# Fitting a nanobody to the strands of CsgC

This site on the curli assembly protein CsgC poses a mixed chemical problem: its strands and neighbouring loops set nonpolar side chains beside charged ones. A binder has to cover greasy surface without leaving buried polar groups short of partners.

Target sequence: MHFLNRYITVLFLVVFALFYGQVPQDKIKAKLEIEKVEGNVKVTGTAENLTDVLRSAAYRLSVIKNNNKSNNQSNNDQVGIFTLQPNELQKLSTSQVNIAEGDEVVVLLLFYDENKQIIAKDRVVLGEEKKKTM

Starting nanobody (VHH) sequence: EVQLVESGGGLVQPGGSLTLSCAASGFTVSDYVMAWYRQAPGKKRELVAGIYRDGSTVYMDSVKGRFTISRDNAKNSVYLQMNSLRAEDTAVYYCAAITLTGEFEIYWGQGTLVTVSS

The predicted pose of the binder on its target:
Amino acid sequence: MHFLNRYITVLFLVVFALFYGQVPQDKIKAKLEIEKVEGNVKVTGTAENLTDVLRSAAYRLSVIKNNNKSNNQSNNDQVGIFTLQPNELQKLSTSQVNIAEGDEVVVLLLFYDENKQIIAKDRVVLGEEKKKTM
Amino acid sequence: EVQLVESGGGLVQPGGSLTLSCAASGFTVSDYVMAWYRQAPGKKRELVAGIYRDGSTVYMDSVKGRFTISRDNAKNSVYLQMNSLRAEDTAVYYCAAITLTGEFEIYWGQGTLVTVSS
């Protein structure tokens, strides 16, 4: 029965390709908002429900600061949960970070479903050498 | 070993009240974001209420003003006070603990059934 076995194998590969070769439509959008405040940078995590049904998730907002001269690193994690009505946008949590010379700051916002799968993310890098002003 | 044991579910009439309890062992509740979720028949599990380490809270819109999450660190327990219950509140209610640091984890209890019916 080679035909049936080949058909089953092809169907399985097609289903795998649909999962791995297809970017799923985002259902919740993660976005970082950046604002300068009195010599610091304020980062705010936001979530937007892009669907017409109630959605919820857990999130982690991570601020990872490295200094390339002193080899110092610090992490600040904030964990939360949210629920969003259809098309609702919500501010989640805010972190402030001082950025001194030689600092590189990575801000990472991750959303998780009830099965611990990442369902949305945003990432910002701060404190790099500024582009030449034009 | 991390365990969450829910209790306090039952049958209640519309407009009634019920208090759910979640006893935690194997960890300290103030080291986690603690939450109540619910799952109605044929629906996905949804967040109802949560409490952060600093005591701040979050609620789904349909339960605001009716439900109150609280935490008792001395008893290592979390509670959900449910007032003005409605038929749409019928669900299995789950306690959850969400990690604050390290790898992301969610720990679940076994659930307790709440039925709101005339």

All structures and binding outcomes here are predictions, untested by experiment. Each variant is compared with the parent, meaning the best design so far. Residues are numbered sequentially along each chain, not by an antibody scheme.

## 1. Position 105, CDR3

Problem: Does p.Glu105Val improve complementarity with the target?

Solution: No, predicted binding worsens greatly. The binder's Glu105 forms a salt bridge with target Lys116, and the valine variant has no reliable pose. Losing the charge pair is a likely cause. Glutamate stays.

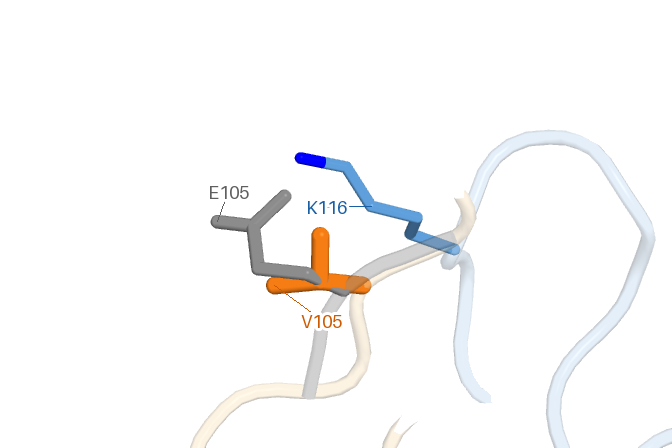
The p.Glu105Val variant is laid onto the parent's pose, with the old side chain gray, the new one orange and target Lys116 blue. These views use one predicted model apiece and draw its polar contacts as dashes; only those that persist from model to model count as bonds in the text.

## 2. Position 58, CDR2

Problem: Quick sanity check on p.Val58Phe: gain, loss, or wash?

Solution: A predicted wash. Valine rests against target Ile81, while phenylalanine touches both Val79 and Ile81. The binder also adopts a different pose, which may offset the extra nonpolar contact. The parent is kept.

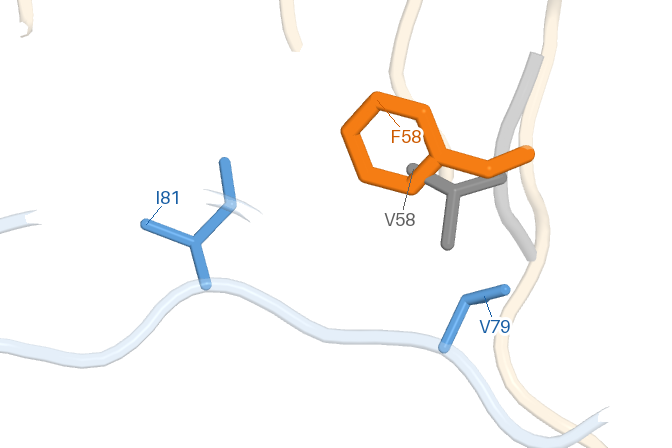
The p.Val58Phe swap appears beside target Val79 and Ile81, with the parent laid onto the new pose.

## 3. Position 102, CDR3

Problem: Would p.Gly102Arg help or hurt the interaction?

Solution: Hurt, and badly, in the prediction. The backbone of binder Gly102 hydrogen-bonds to target Arg60, whereas the variant cannot be placed with confidence. Arginine may crowd the loop or repel Arg60, and glycine stays.

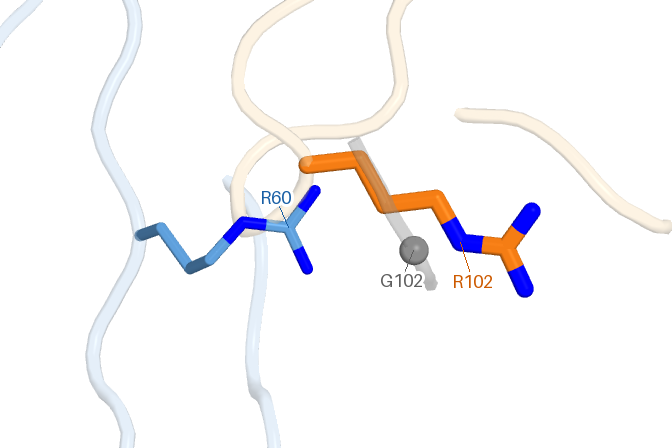
The p.Gly102Arg variant is laid onto the parent's pose near target Arg60.

## 4. Position 52, CDR2

Problem: Should I expect p.Tyr52Phe to boost binding?

Solution: No, expect a steep decline. The binder's Tyr52 lies against target Gly80 and hydrogen-bonds to the backbone of Ile81. Phenylalanine lacks only the hydroxyl yet yields no dependable pose, which suggests that the polar group matters. The swap is dropped.

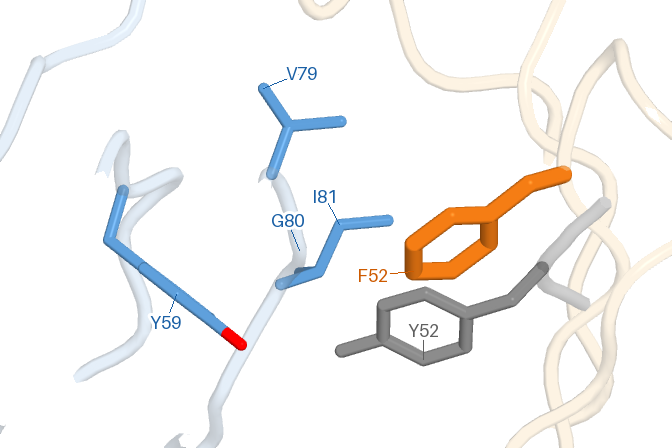
The p.Tyr52Phe swap is shown with target Tyr59, Val79, Gly80 and Ile81.

## 5. Position 58, CDR2

Problem: Is p.Val58Leu harmful or helpful?

Solution: Harmful, apparently: predicted binding falls. Valine touches target Ile81, but leucine leaves the pose uncertain. Size alone seems an unlikely cause, since phenylalanine is tolerated, so shape may matter. Valine remains.

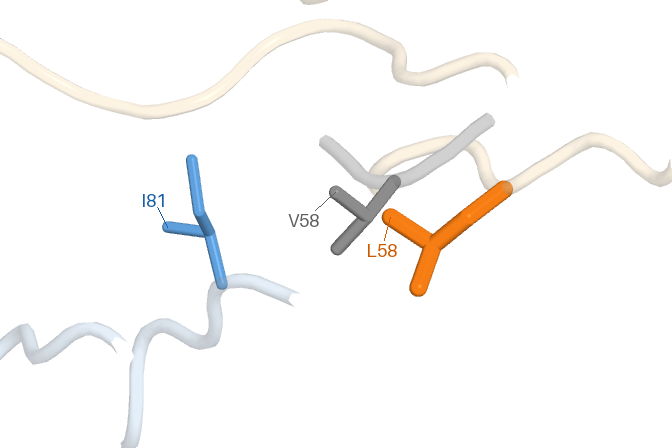
The p.Val58Leu swap is shown beside target Ile81.

## 6. Position 52, CDR2

Problem: I'm deciding whether to order the p.Tyr52Asn variant. Is it predicted to bind better or worse than the parent?

Solution: Better; modelled binding improves, and this becomes the parent. Like tyrosine, asparagine touches target Gly80 and hydrogen-bonds to the Ile81 backbone. Its amide may supply the polar group that phenylalanine lacks while allowing a closer fit.

Elsewhere, binder Val33, Tyr37 and Val58 gain contacts with target Gly80, Glu114 and Phe82, respectively. Binder Leu47 and Met60 lose theirs with target Phe82 and Thr83. Binder Asp61 is also no longer near target Glu88, which may ease repulsion.

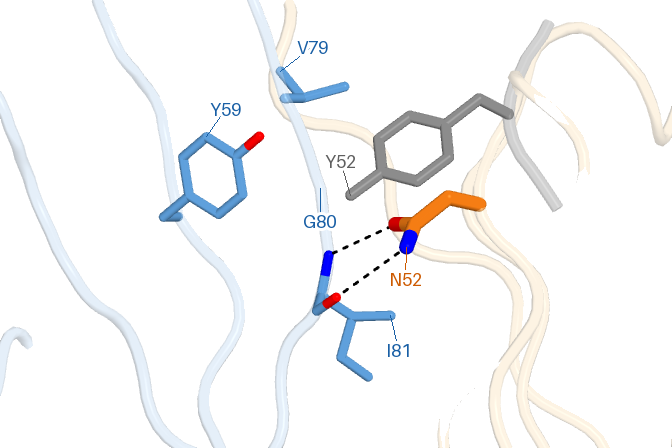
The p.Tyr52Asn swap is shown with target Tyr59, Val79, Gly80 and Ile81.

## 7. Position 58, CDR2

Problem: Does p.Val58Gln improve complementarity at the interface?

Solution: No, computed binding worsens. In this parent, valine meets target Ile81, Phe82 and Thr83. Glutamine keeps the first two but loses Thr83, while binder Trp108 gains contact with target Glu114. An amide probably suits this largely nonpolar patch less well, and valine stays.

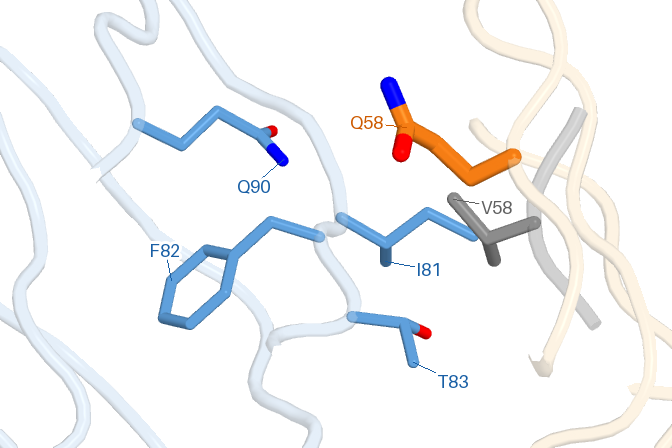
The p.Val58Gln swap is shown with target Ile81, Phe82, Thr83 and Gln90.

## 8. Position 50, CDR2

Problem: Quick check on p.Gly50Val: gain, loss, or wash?

Solution: A large predicted loss. The binder's Gly50 only grazes target Ile81, and valine gives no trustworthy pose. There may be too little room for a side chain here. The parent stands.

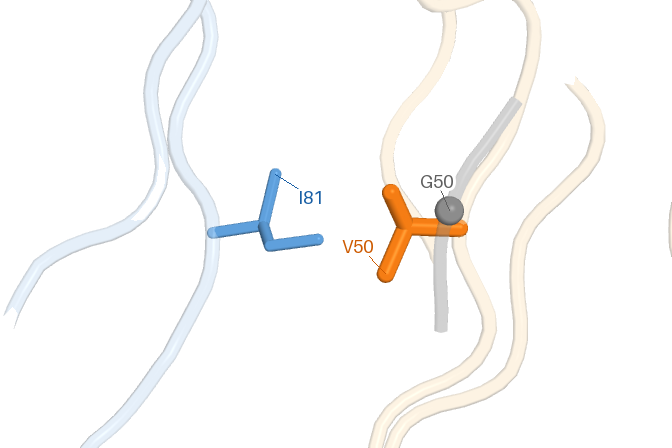
The p.Gly50Val swap is shown beside target Ile81.

## 9. Position 100, CDR3

Problem: Would p.Leu100Val help or hurt the interaction?

Solution: Help, according to the prediction, and the swap is carried forward. Leucine contacts target Val79 and Tyr112, and its backbone hydrogen-bonds to Arg60. The smaller valine keeps only the Val79 contact, so the contacts do not explain the gain.

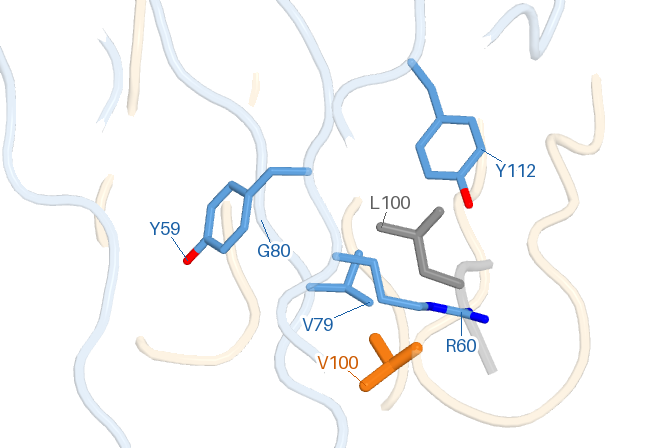
The p.Leu100Val swap is shown with target Tyr59, Arg60, Val79, Gly80 and Tyr112.

## 10. Position 98, CDR3

Problem: Should I expect p.Ile98Asn to boost binding?

Solution: No, expect a sharp drop. The binder's Ile98 lightly brushes target Ala58, Val79 and Ile81, yet asparagine leaves no convincing pose. A polar group may be costly in these nonpolar surroundings, or isoleucine may support the loop. Isoleucine is retained.

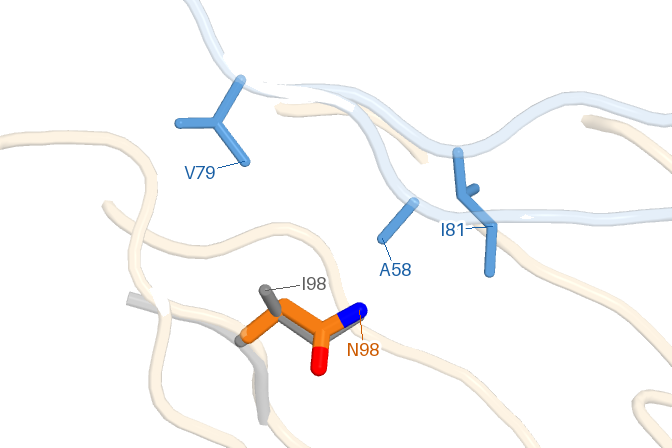
The p.Ile98Asn variant is laid onto the parent's pose near target Ala58, Val79 and Ile81.

## 11. Position 104, CDR3

Problem: Is p.Phe104Tyr harmful or helpful?

Solution: Neither, apparently: predicted binding is about the same. Both rings sit against target Ala58, Tyr112 and Lys116, and tyrosine also reaches Arg60. The shared ring probably does most of the work. Phenylalanine stays.

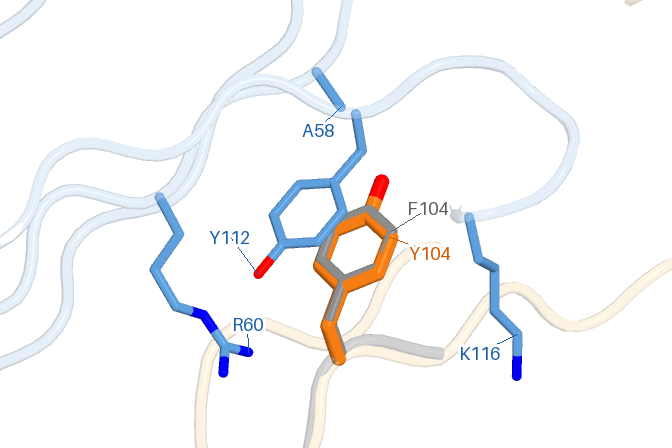
The p.Phe104Tyr swap is shown with target Ala58, Arg60, Tyr112 and Lys116.

## 12. Position 50, CDR2

Problem: I'm considering ordering the p.Gly50Phe variant. Should it bind better or worse than the parent?

Solution: Far worse; predicted binding drops heavily. Glycine's faint contact with target Ile81 gives way to an unresolved pose. As with valine, crowding is a plausible cause, and glycine is kept.

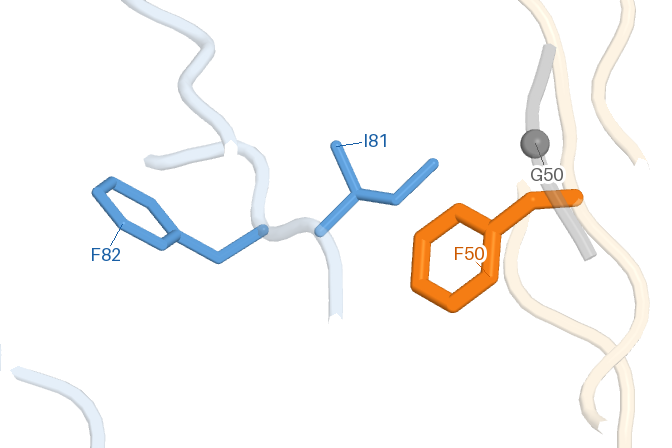
The p.Gly50Phe swap is shown with target Ile81 and Phe82.

## 13. Position 58, CDR2

Problem: Does p.Val58Tyr improve complementarity with the target?

Solution: No, modelled binding is much worse. Valine fits against target Ile81, Phe82 and Thr83, while tyrosine gives no reliable placement. Its hydroxyl or bulk may be responsible; the tolerated phenylalanine belongs to an earlier parent, so it cannot settle which. Valine remains.

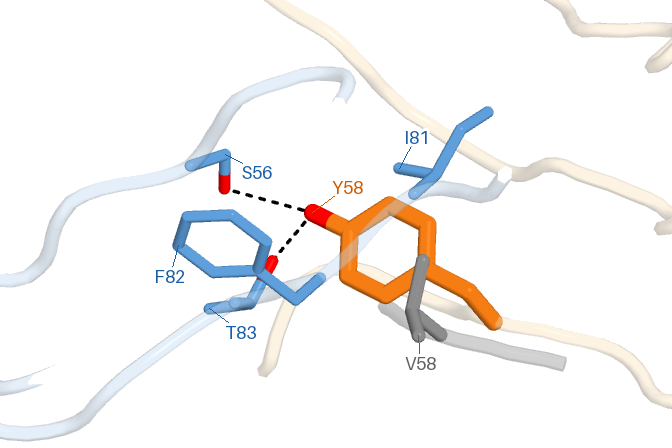
The p.Val58Tyr swap is shown with target Ser56, Ile81, Phe82 and Thr83.

## 14. Position 105, CDR3

Problem: Quick sanity check on p.Glu105Tyr: gain, loss, or wash?

Solution: A predicted loss. Tyrosine leans on target Lys116 but forfeits the salt bridge, while binder Val100 gains a backbone hydrogen bond to target Arg60. Together with the valine swap at 105, this suggests that negative charge matters here. Glutamate stays.

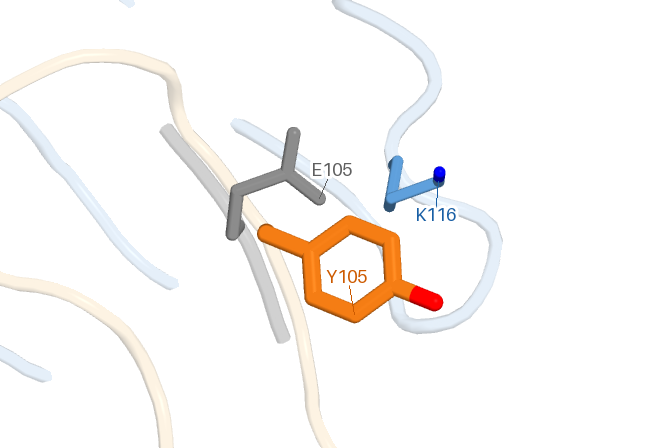
The p.Glu105Tyr swap is shown beside target Lys116.

## 15. Position 100, CDR3

Problem: Would p.Val100Tyr help or hurt the interaction?

Solution: Help; predicted binding improves, and the swap is kept. Tyrosine trades valine's contact with target Val79 for Arg60 and Asp77. Binder Ile98 now settles against target Ala58, while binder Gly102 loses its hydrogen bond to Arg60. A ring with a polar tip may suit this charged patch, though the neighbouring shifts could contribute.

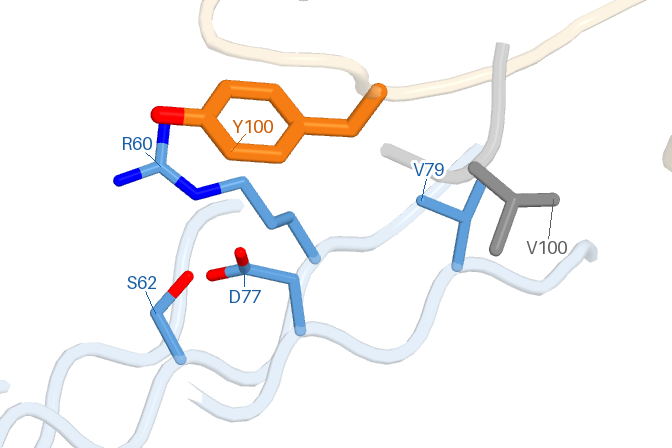
The p.Val100Tyr swap is shown with target Arg60, Ser62, Asp77 and Val79.

## What CsgC wants from a binder

The best design overall is p.Tyr52Asn/p.Leu100Tyr relative to the start. Its predicted binding is far better than the start's, and its interface is modelled with confidence.

Final sequence: EVQLVESGGGLVQPGGSLTLSCAASGFTVSDYVMAWYRQAPGKKRELVAGINRDGSTVYMDSVKGRFTISRDNAKNSVYLQMNSLRAEDTAVYYCAAITYTGEFEIYWGQGTLVTVSS

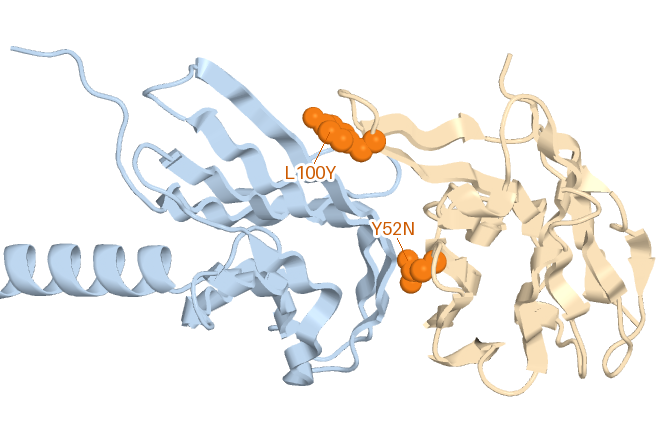
The whole final complex shows the target in pale blue and the binder in pale orange, with the p.Tyr52Asn/p.Leu100Tyr side chains as orange spheres.

Along the target strand from Val79 to Thr83, the predictions favor nonpolar cover from binder Val33, Leu47 and Val58, although only position 58 is varied here. They also favor a hydrogen-bonding side chain at binder position 52, preferably asparagine, to meet the backbone of target Ile81.

In CDR3, they favor nonpolar Ile98 against target Ala58, and Tyr100 against target Arg60 and Asp77. Binder position 104 accepts phenylalanine or tyrosine against target Ala58, Tyr112 and Lys116, while 105 does best with glutamate paired to that lysine. Binder Tyr37, Asp61, Ile106 and Trp108 touch the target's loops, but no swap tests their importance.

The predictions argue against replacing the binder's glycines at 50 and 102 with bulky residues, removing the polar group at 52, putting asparagine at 98 or losing the charge at 105. At 58, none of the larger side chains tried improves on compact valine.